# Shaping a minibinder against a DUF3455 protein

The target was a DUF3455 domain-containing protein from Burkholderiaceae. Its binding site was a surface of beta strands bordered by loops, and a helical minibinder of 64 residues lay across it. All structures and binding effects here were computed, not measured, and may be mistaken.

Target sequence: MHESAQPDRNPPLSAPGLAQGRNRRRVTLRLRLATALASLASAIAADAAPPPSNLIPKNAEQAFATTAAGLQIYSCEYDGNHRIAWVFQHPEATLYDASGVAVIRHGAGPSWEAQDGSRIVGEKIADAPSPNAGSIPQLLLSTRATANGSLASVRYVQRLDTMGGAAPATPCSAEHQVGSSPYYAHYVFWK

Starting binder: MSVFPSPFDRARQKTMIMFAKSGNPDIDQFREVQRKLEEERSSLTDDEFIERMERYYAEFAAKQ

Predicted complex (target, then binder):
């Protein structure tokens, strides 16, 4: 599948939570003796599937991983057949560490910029379908530094486990109208 | 080595799925939610932050 209308770009924040407010301490008032043992049968979490093999860089080591939440930014433009359509422009996303702290801004280029001012720019070298139907593809990008700092030795970035980000389903109606499409992904950085 | 899924990741995924169904959210309003959450992160415990993230995004989604 081709990505003719989607340069990969990024932004913003935040996905939903699930493990919030797990309840239950109440059921066991009488059976505390034995029931403490019954909670051993906690859920078995399934591990994430490994990334597609064509997205694994060869002569590099994984350095760190982030979650991203943001927007794919589109503009409304005529195609070559007199039809108006959403055309991908750039991402606008924030990447978060395991503690939920914003650590990288992701934007046009595509680019990644850390809080110490270091910056890398990527070029897509491979793609694979998302595991989630209707979502933008997973990617491997090679990168080069454009500003020194913590990202400067990064040589590859993967975009994995993508959700959303495809052109808005509601058709656009005016040339140059701006639209956005929320997305979530993992970005993994390799040195 | 996988850091996913964490409670933060699950909360973030849930919110983004809701917004993906809403289609074309207002960009400035989305940026404002981000800004507020980023400002508040360091003053909140993990559980408080997850709860606030879900609340702010639910309020934003209701306005779209």
């Amino acid at each position: 599948m081709h990505e003719s209308a989607q340069p990969d770009r990024n932004p913003p924040l935040s996905a939903p939570g699930l493990a919030q407010g797990r309840n239950r301490r109440r059921v066991t008032l009488r059976l505390r003796l034995a029931t403490a043992l019954a909670s051993l049968a906690s859920a078995i979490a399934a591990d994430a599937a490994p990334p597609p093999s064509n997205l694994i860089p060869k002569n590099a080591e994984q350095a760190f991983a982030t979650t991203a939440a943001g927007l794919q930014i589109y503009s409304c433009e005529y195609d070559g057949n007199h039809r108006i359509a959403w055309v991908f422009q750039h991402p606008e996303a924030t990447l978060y560490d395991a503690s939920g702290v914003a650590v990288i801004r992701h934007g046009a280029g595509p680019s990644w910029e850390a809080q110490d001012g270091s910056r890398i720019v990527g070029e897509k070298i491979a793609d694979a379908p998302s595991p989630n139907a209707g979502s933008i593809p997973q990617l491997l990008l090679s990168t080069r530094a454009t500003a020194n700092g913590s990202l400067a030795s990064v040589r590859y970035v993967q975009r994995l486990d993508t959700m959303g980000g495809a052109a808005p389903a509601t058709p656009c109606s005016a040339e140059h109208q701006v639209g956005s499409s929320p997305y979530y992904a993992h970005y993994v950085f390799w040195k | 080595m996988s850091v996913f899924p964490s409670p933060f990741d699950r909360a973030r995924q849930k919110t983004m799925i809701m917004f993906a169904k809403s289609g074309n959210p207002d960009i400035d309003q989305f940026r404002e939610v981000q800004r507020k959450l980023e400002e508040e992160r360091s003053s909140l415990t993990d559980d408080e932050f997850i709860e606030r993230m879900e609340r702010y995004y639910a309020e934003f989604a209701a306005k779209q």

Each design was made from the running best, initially the starting binder, and compared with it. Changes always refer to binder residues.

## The second helix and the flanking loops

The K14M+E38Y design's predicted affinity for the target decreased sharply. In the second helix, E38 had formed a salt bridge with target R105 and rested against A102. Tyrosine lay against target R105 and Q115 and hydrogen-bonded to the A114 backbone, but could not pair charges. Position 14, in the first helix, made no lasting contact either way, so the lost salt bridge was a plausible, though unisolated, cause.

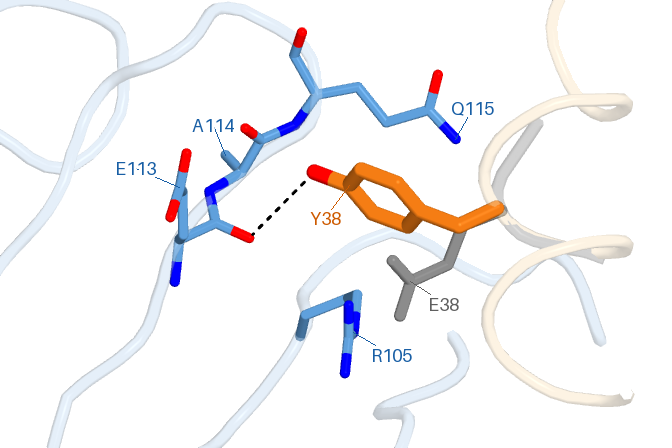
E38Y near target R105, A114 and Q115, with the old binder laid onto the new pose, the old side chain gray, the new one orange and target residues blue. In every panel, a dashed line is a polar contact in that particular model; the text counts only contacts that most of the models share.

With F4S+G23L, the story was weaker predicted binding. F4, in the N-terminal loop, had covered target A65, T66, T67 and H186, whereas the small, polar serine only grazed target D47. In the loop after the first helix, leucine lost G23's faint contact with target S180, S181 and P182. Lost packing or lost glycine flexibility could have been responsible.

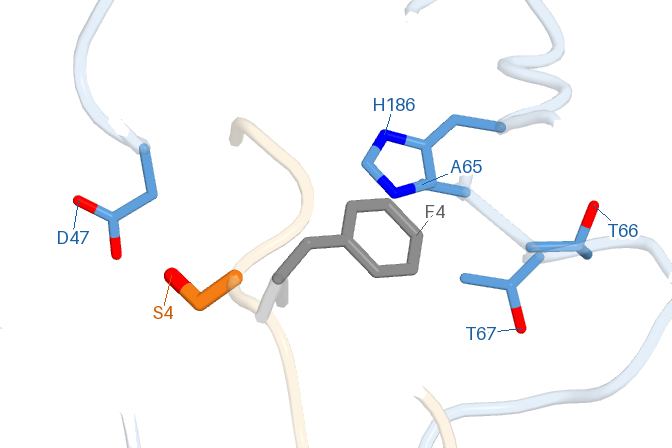
F4S with target D47, A65, T66, T67 and H186.

## The helix faces over the strands

Predicted binding after F19L improved, and this design became the running best. Both side chains sat in the first helix against target P182, but the binder resettled and its R12 gained a hydrogen bond to target T67. Leucine may have preserved the nonpolar contact while letting the helix sit more comfortably.

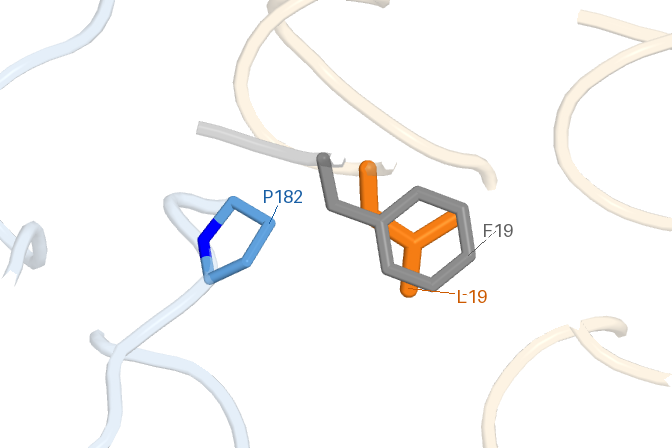
F19L beside target P182.

Incorporating I17A+F30L reduced modelled affinity. In the first helix, alanine settled against target M163, which isoleucine had only skimmed. In the second, leucine kept F30's contact with target L71 but lost G70. Glycine leaves the strand's backbone exposed, and a flat ring probably covered it better than a branched side chain.

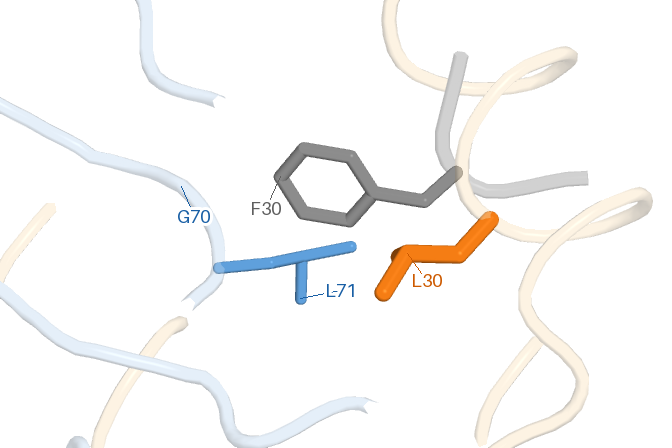
F30L with target G70 and L71.

The R12W+F30N design's computed affinity fell steeply. Tryptophan retained R12's contacts with target A69, Y96 and Y184 but lost the hydrogen bond to T67. Asparagine left target G70, touched L71 and P182, and hydrogen-bonded to S180, while binder N24 lost its bond to that serine's backbone. The new polar contact seemed a poor substitute for a ring, though either change could have hurt.

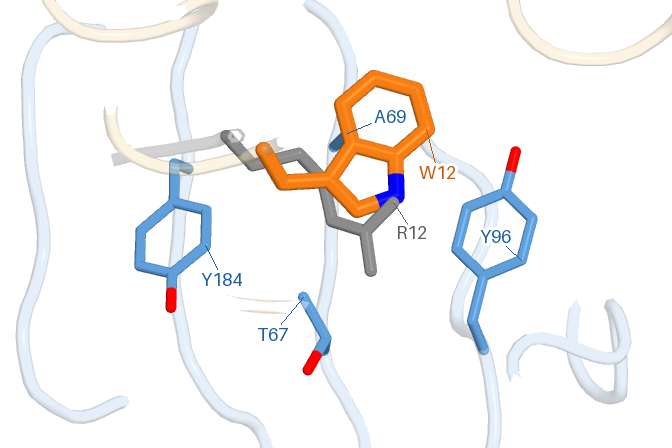
R12W among target T67, A69, Y96 and Y184, with the old binder laid onto the new pose.

As for F30S+R41I, it was predicted to bind far worse. It removed both the ring over target G70 and L71 and, farther along the second helix, R41's hydrogen bond to the backbone of target S99. The variant could not be placed reliably on the target, so its new contacts were unknown.

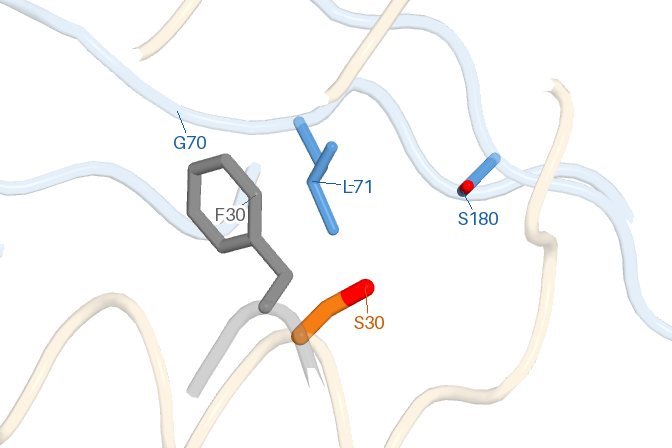
F30S near target G70, L71 and S180, with the variant laid onto the earlier design's pose.

Modelled binding after Q13E+I27N deteriorated. In the first helix, glutamate kept Q13's contact with target Y184 but lost M163. Early in the second, I27 had nestled against target L71, I73 and S180; asparagine kept L71 and hydrogen-bonded to S180 but gave up I73. Both changes added polarity beside nonpolar groups, which may have cost more in shed water than it returned.

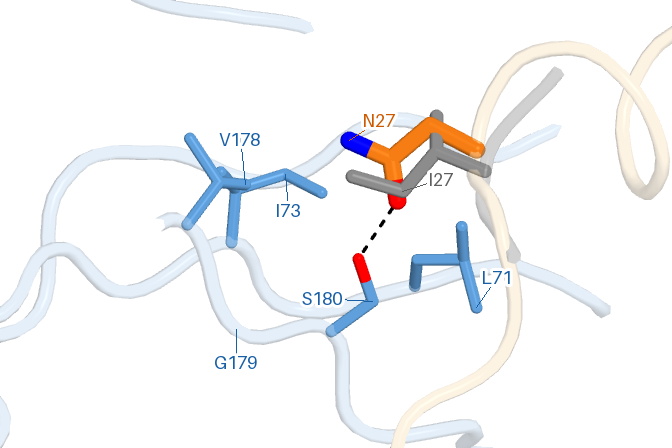
I27N with target L71, I73 and S180.

## The N-terminal loop and the middle of the site

Incorporating M1Y left expected affinity about the same, and it was not kept. The terminal methionine had brushed target P51, and tyrosine merely brushed Q62. Binder R12 lost its hydrogen bond to target T67 without evident penalty, suggesting that this bond was not decisive.

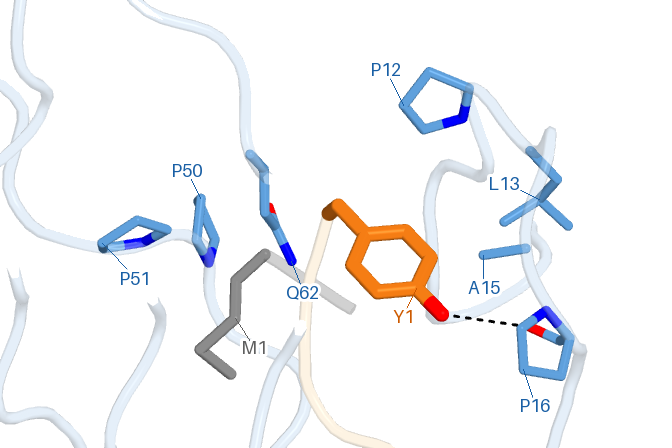
M1Y with target P50, P51 and Q62 among the surrounding residues.

The F30L design's predicted affinity decreased greatly. Leucine again touched target L71 without covering G70. As the binder moved, its Q34 lost hydrogen bonds to target Y96 and the A69 backbone, and its R12 lost the bond to target T67. This single change isolated position 30 and suggested that the ring also helped align its neighbours. The earlier pairing had fared less badly, so I17A may have softened the loss.

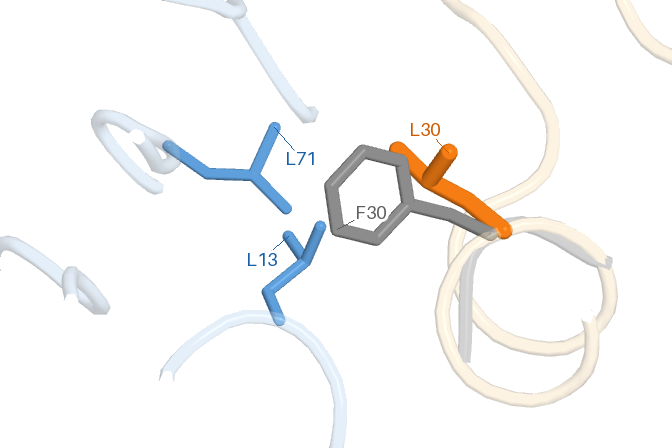
F30L near target L13 and L71, with the old binder laid onto the new pose.

For I27V+E38D, the upshot was roughly unchanged predicted binding, and the running best stood. Valine held target L71 and I73 while losing S180. Aspartate gave up the salt bridge to target R105, but kept A102 and both touched and hydrogen-bonded to Y96. Each shorter side chain preserved its chemical character, and new contacts may have balanced lost ones.

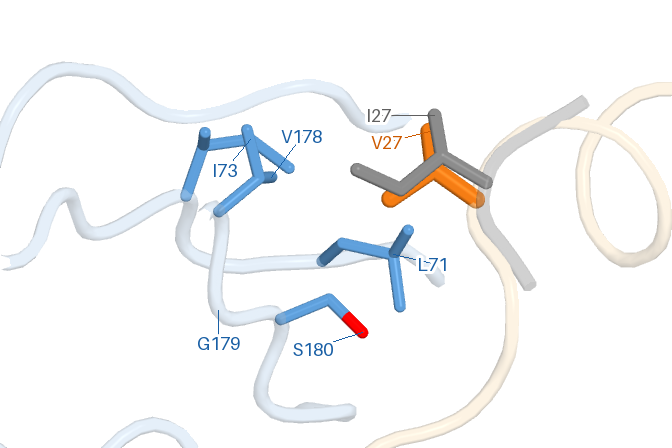
I27V with target L71, I73 and S180.

Computed binding after R12W+L19Y worsened. Tryptophan again met target A69, Y96 and Y184 without bonding to T67, and binder D9 lost its packing against that threonine. Tyrosine, like leucine, rested on target P182. Two bulky rings may have fitted poorly under the first helix, consistent with the earlier preference for leucine over phenylalanine at position 19.

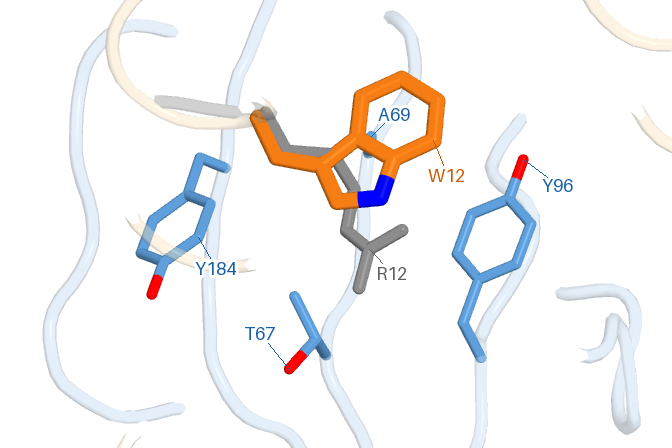
R12W beside target T67, A69, Y96 and Y184, with the old binder laid onto the new pose.

Incorporating F4L+R31E did not appreciably alter predicted affinity, and neither change was carried forward. F4 had no persistent target contact in the running best, nor did its replacement. In the second helix, R31E turned a salt bridge with target E92 into neighbouring negative charges. The contacts did not explain why this was tolerated.

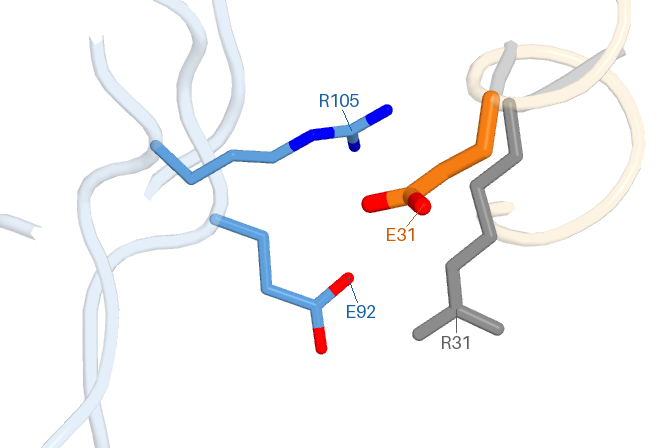
R31E near target E92 and R105.

## The connecting loop and its neighbouring helices

The G23N+F30L design's modelled affinity dropped sharply. Asparagine replaced glycine's light contacts near target S180 and P182 with hydrogen bonds to the backbone and side chain of T170. Leucine once more left target G70 uncovered, and binder Q34 lost its bond to target Y96. Since F30L alone had caused a large predicted loss, the new loop bonds apparently could not compensate.

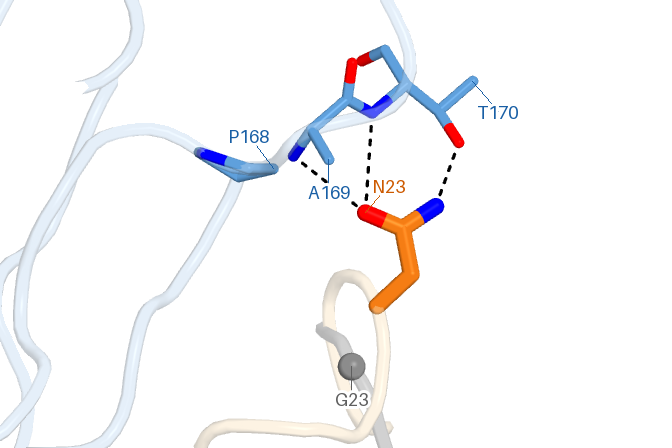
G23N with target P168, A169 and T170.

The verdict on F8Y+R41T was much weaker predicted binding. F8, in the first helix, had leaned on target S99 and G100, while tyrosine scarcely reached S99. The short threonine lost R41's hydrogen bond to the backbone of target S99, and binder R12 and Q34 lost hydrogen bonds too. Both changes loosened contact with the same target loop, so their effects could not be separated.

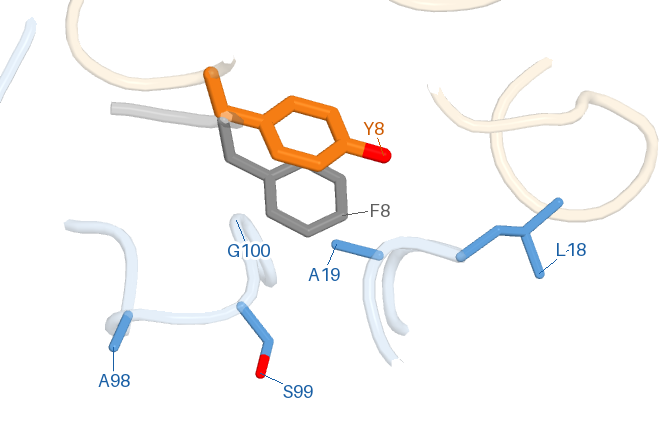
F8Y near target A98, S99 and G100.

Predicted binding after A20G+F30Y improved, and both changes joined F19L in the running best. Position 20, in the first helix, stayed in marginal contact with target P182. Tyrosine preserved an aromatic ring against target L71, though without the G70 contact in this pose, so that contact alone could not explain the preference for a ring. The binder repositioned: its M1 reached target Q62 and F64, and its R12 traded the bond to target T67 and contact with Y184 for a bond to the G100 backbone. Neither change could be credited alone.

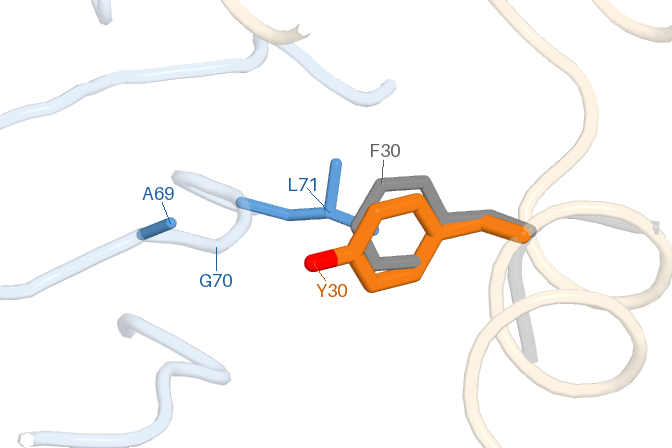
F30Y with target A69, G70 and L71, with the old binder laid onto the new pose.

Incorporating N24Y+Y30V greatly reduced expected affinity. In the connecting loop, N24 had touched target P168 and G179 and hydrogen-bonded to the S180 backbone; tyrosine kept only P168. Valine still reached target L71 but lacked a ring's broad face. Losing a loop anchor and the aromatic side chain probably accounted for the result.

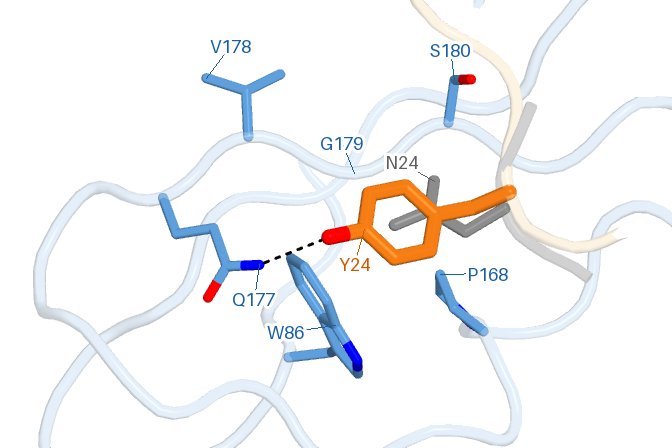
N24Y near target W86, P168, G179 and S180.

The P5N+R12L design's predicted affinity increased, making it the running best. In the N-terminal loop, position 5 exchanged glancing contacts with target Y184 and H186 for one with A48. Leucine gave up R12's bond to the backbone of target G100, but kept A69 and Y96 and added packing against T67, A68 and Y184. Binder V3 also moved from target H186 onto A65 and T66. A compact nonpolar side chain seemed to fit position 12 better than charged arginine or bulky tryptophan, although removing proline may also have freed the loop.

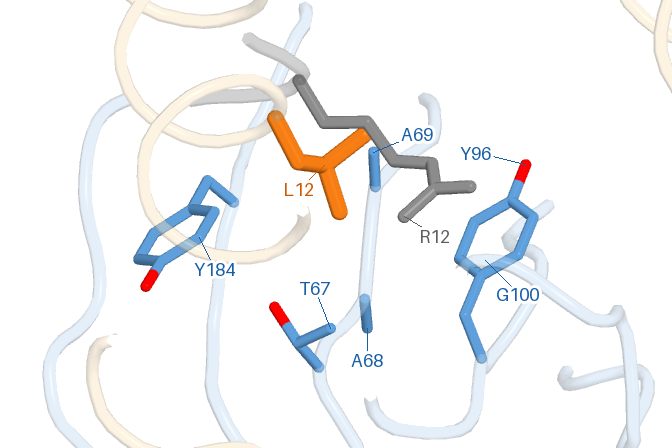
R12L among target T67, A68, A69, Y96, G100 and Y184.

## The whole interface

The best design overall carried P5N+R12L+F19L+A20G+F30Y. It was predicted to bind far better than the starting binder, and its interface was modelled with confidence.

Final binder: MSVFNSPFDRALQKTMIMLGKSGNPDIDQYREVQRKLEEERSSLTDDEFIERMERYYAEFAAKQ

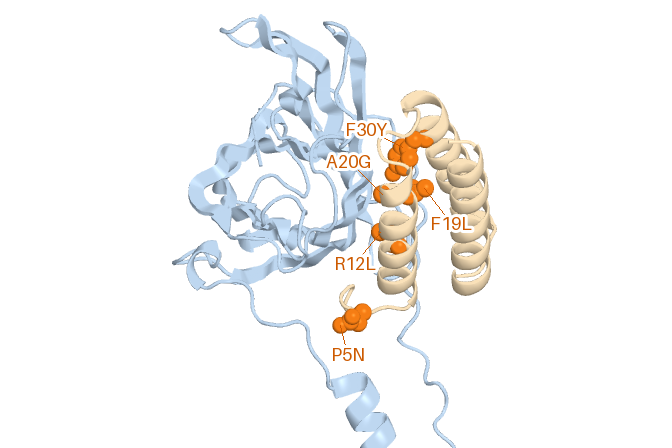
The final complex, with the target pale blue, the binder pale orange and side chains that differ from the start as orange spheres.

The predictions favored a nonpolar core laid across the target's strands. The clearest need was an aromatic ring at binder position 30, over target G70 and L71, both of which tyrosine touched in the final complex. Leucine suited position 19 against target P182 and, on evidence from a paired change, position 12 among target A69, Y96 and Y184. Position 27 accepted isoleucine or valine against target L71 and I73.

Around that core, the predictions favored keeping binder F8 and R41 at the target's S99 loop, N24 at the backbone of target S180, Q13 beside target Y184, and an acidic residue at position 38, though each was tested only alongside another change. Binder positions 1 and 31 appeared more forgiving. The choices to avoid were tryptophan at 12, a polar side chain at 27, tyrosine at 24 or 38 and, above all, a nonaromatic residue at 30, which came with weaker predicted binding in every design that carried one.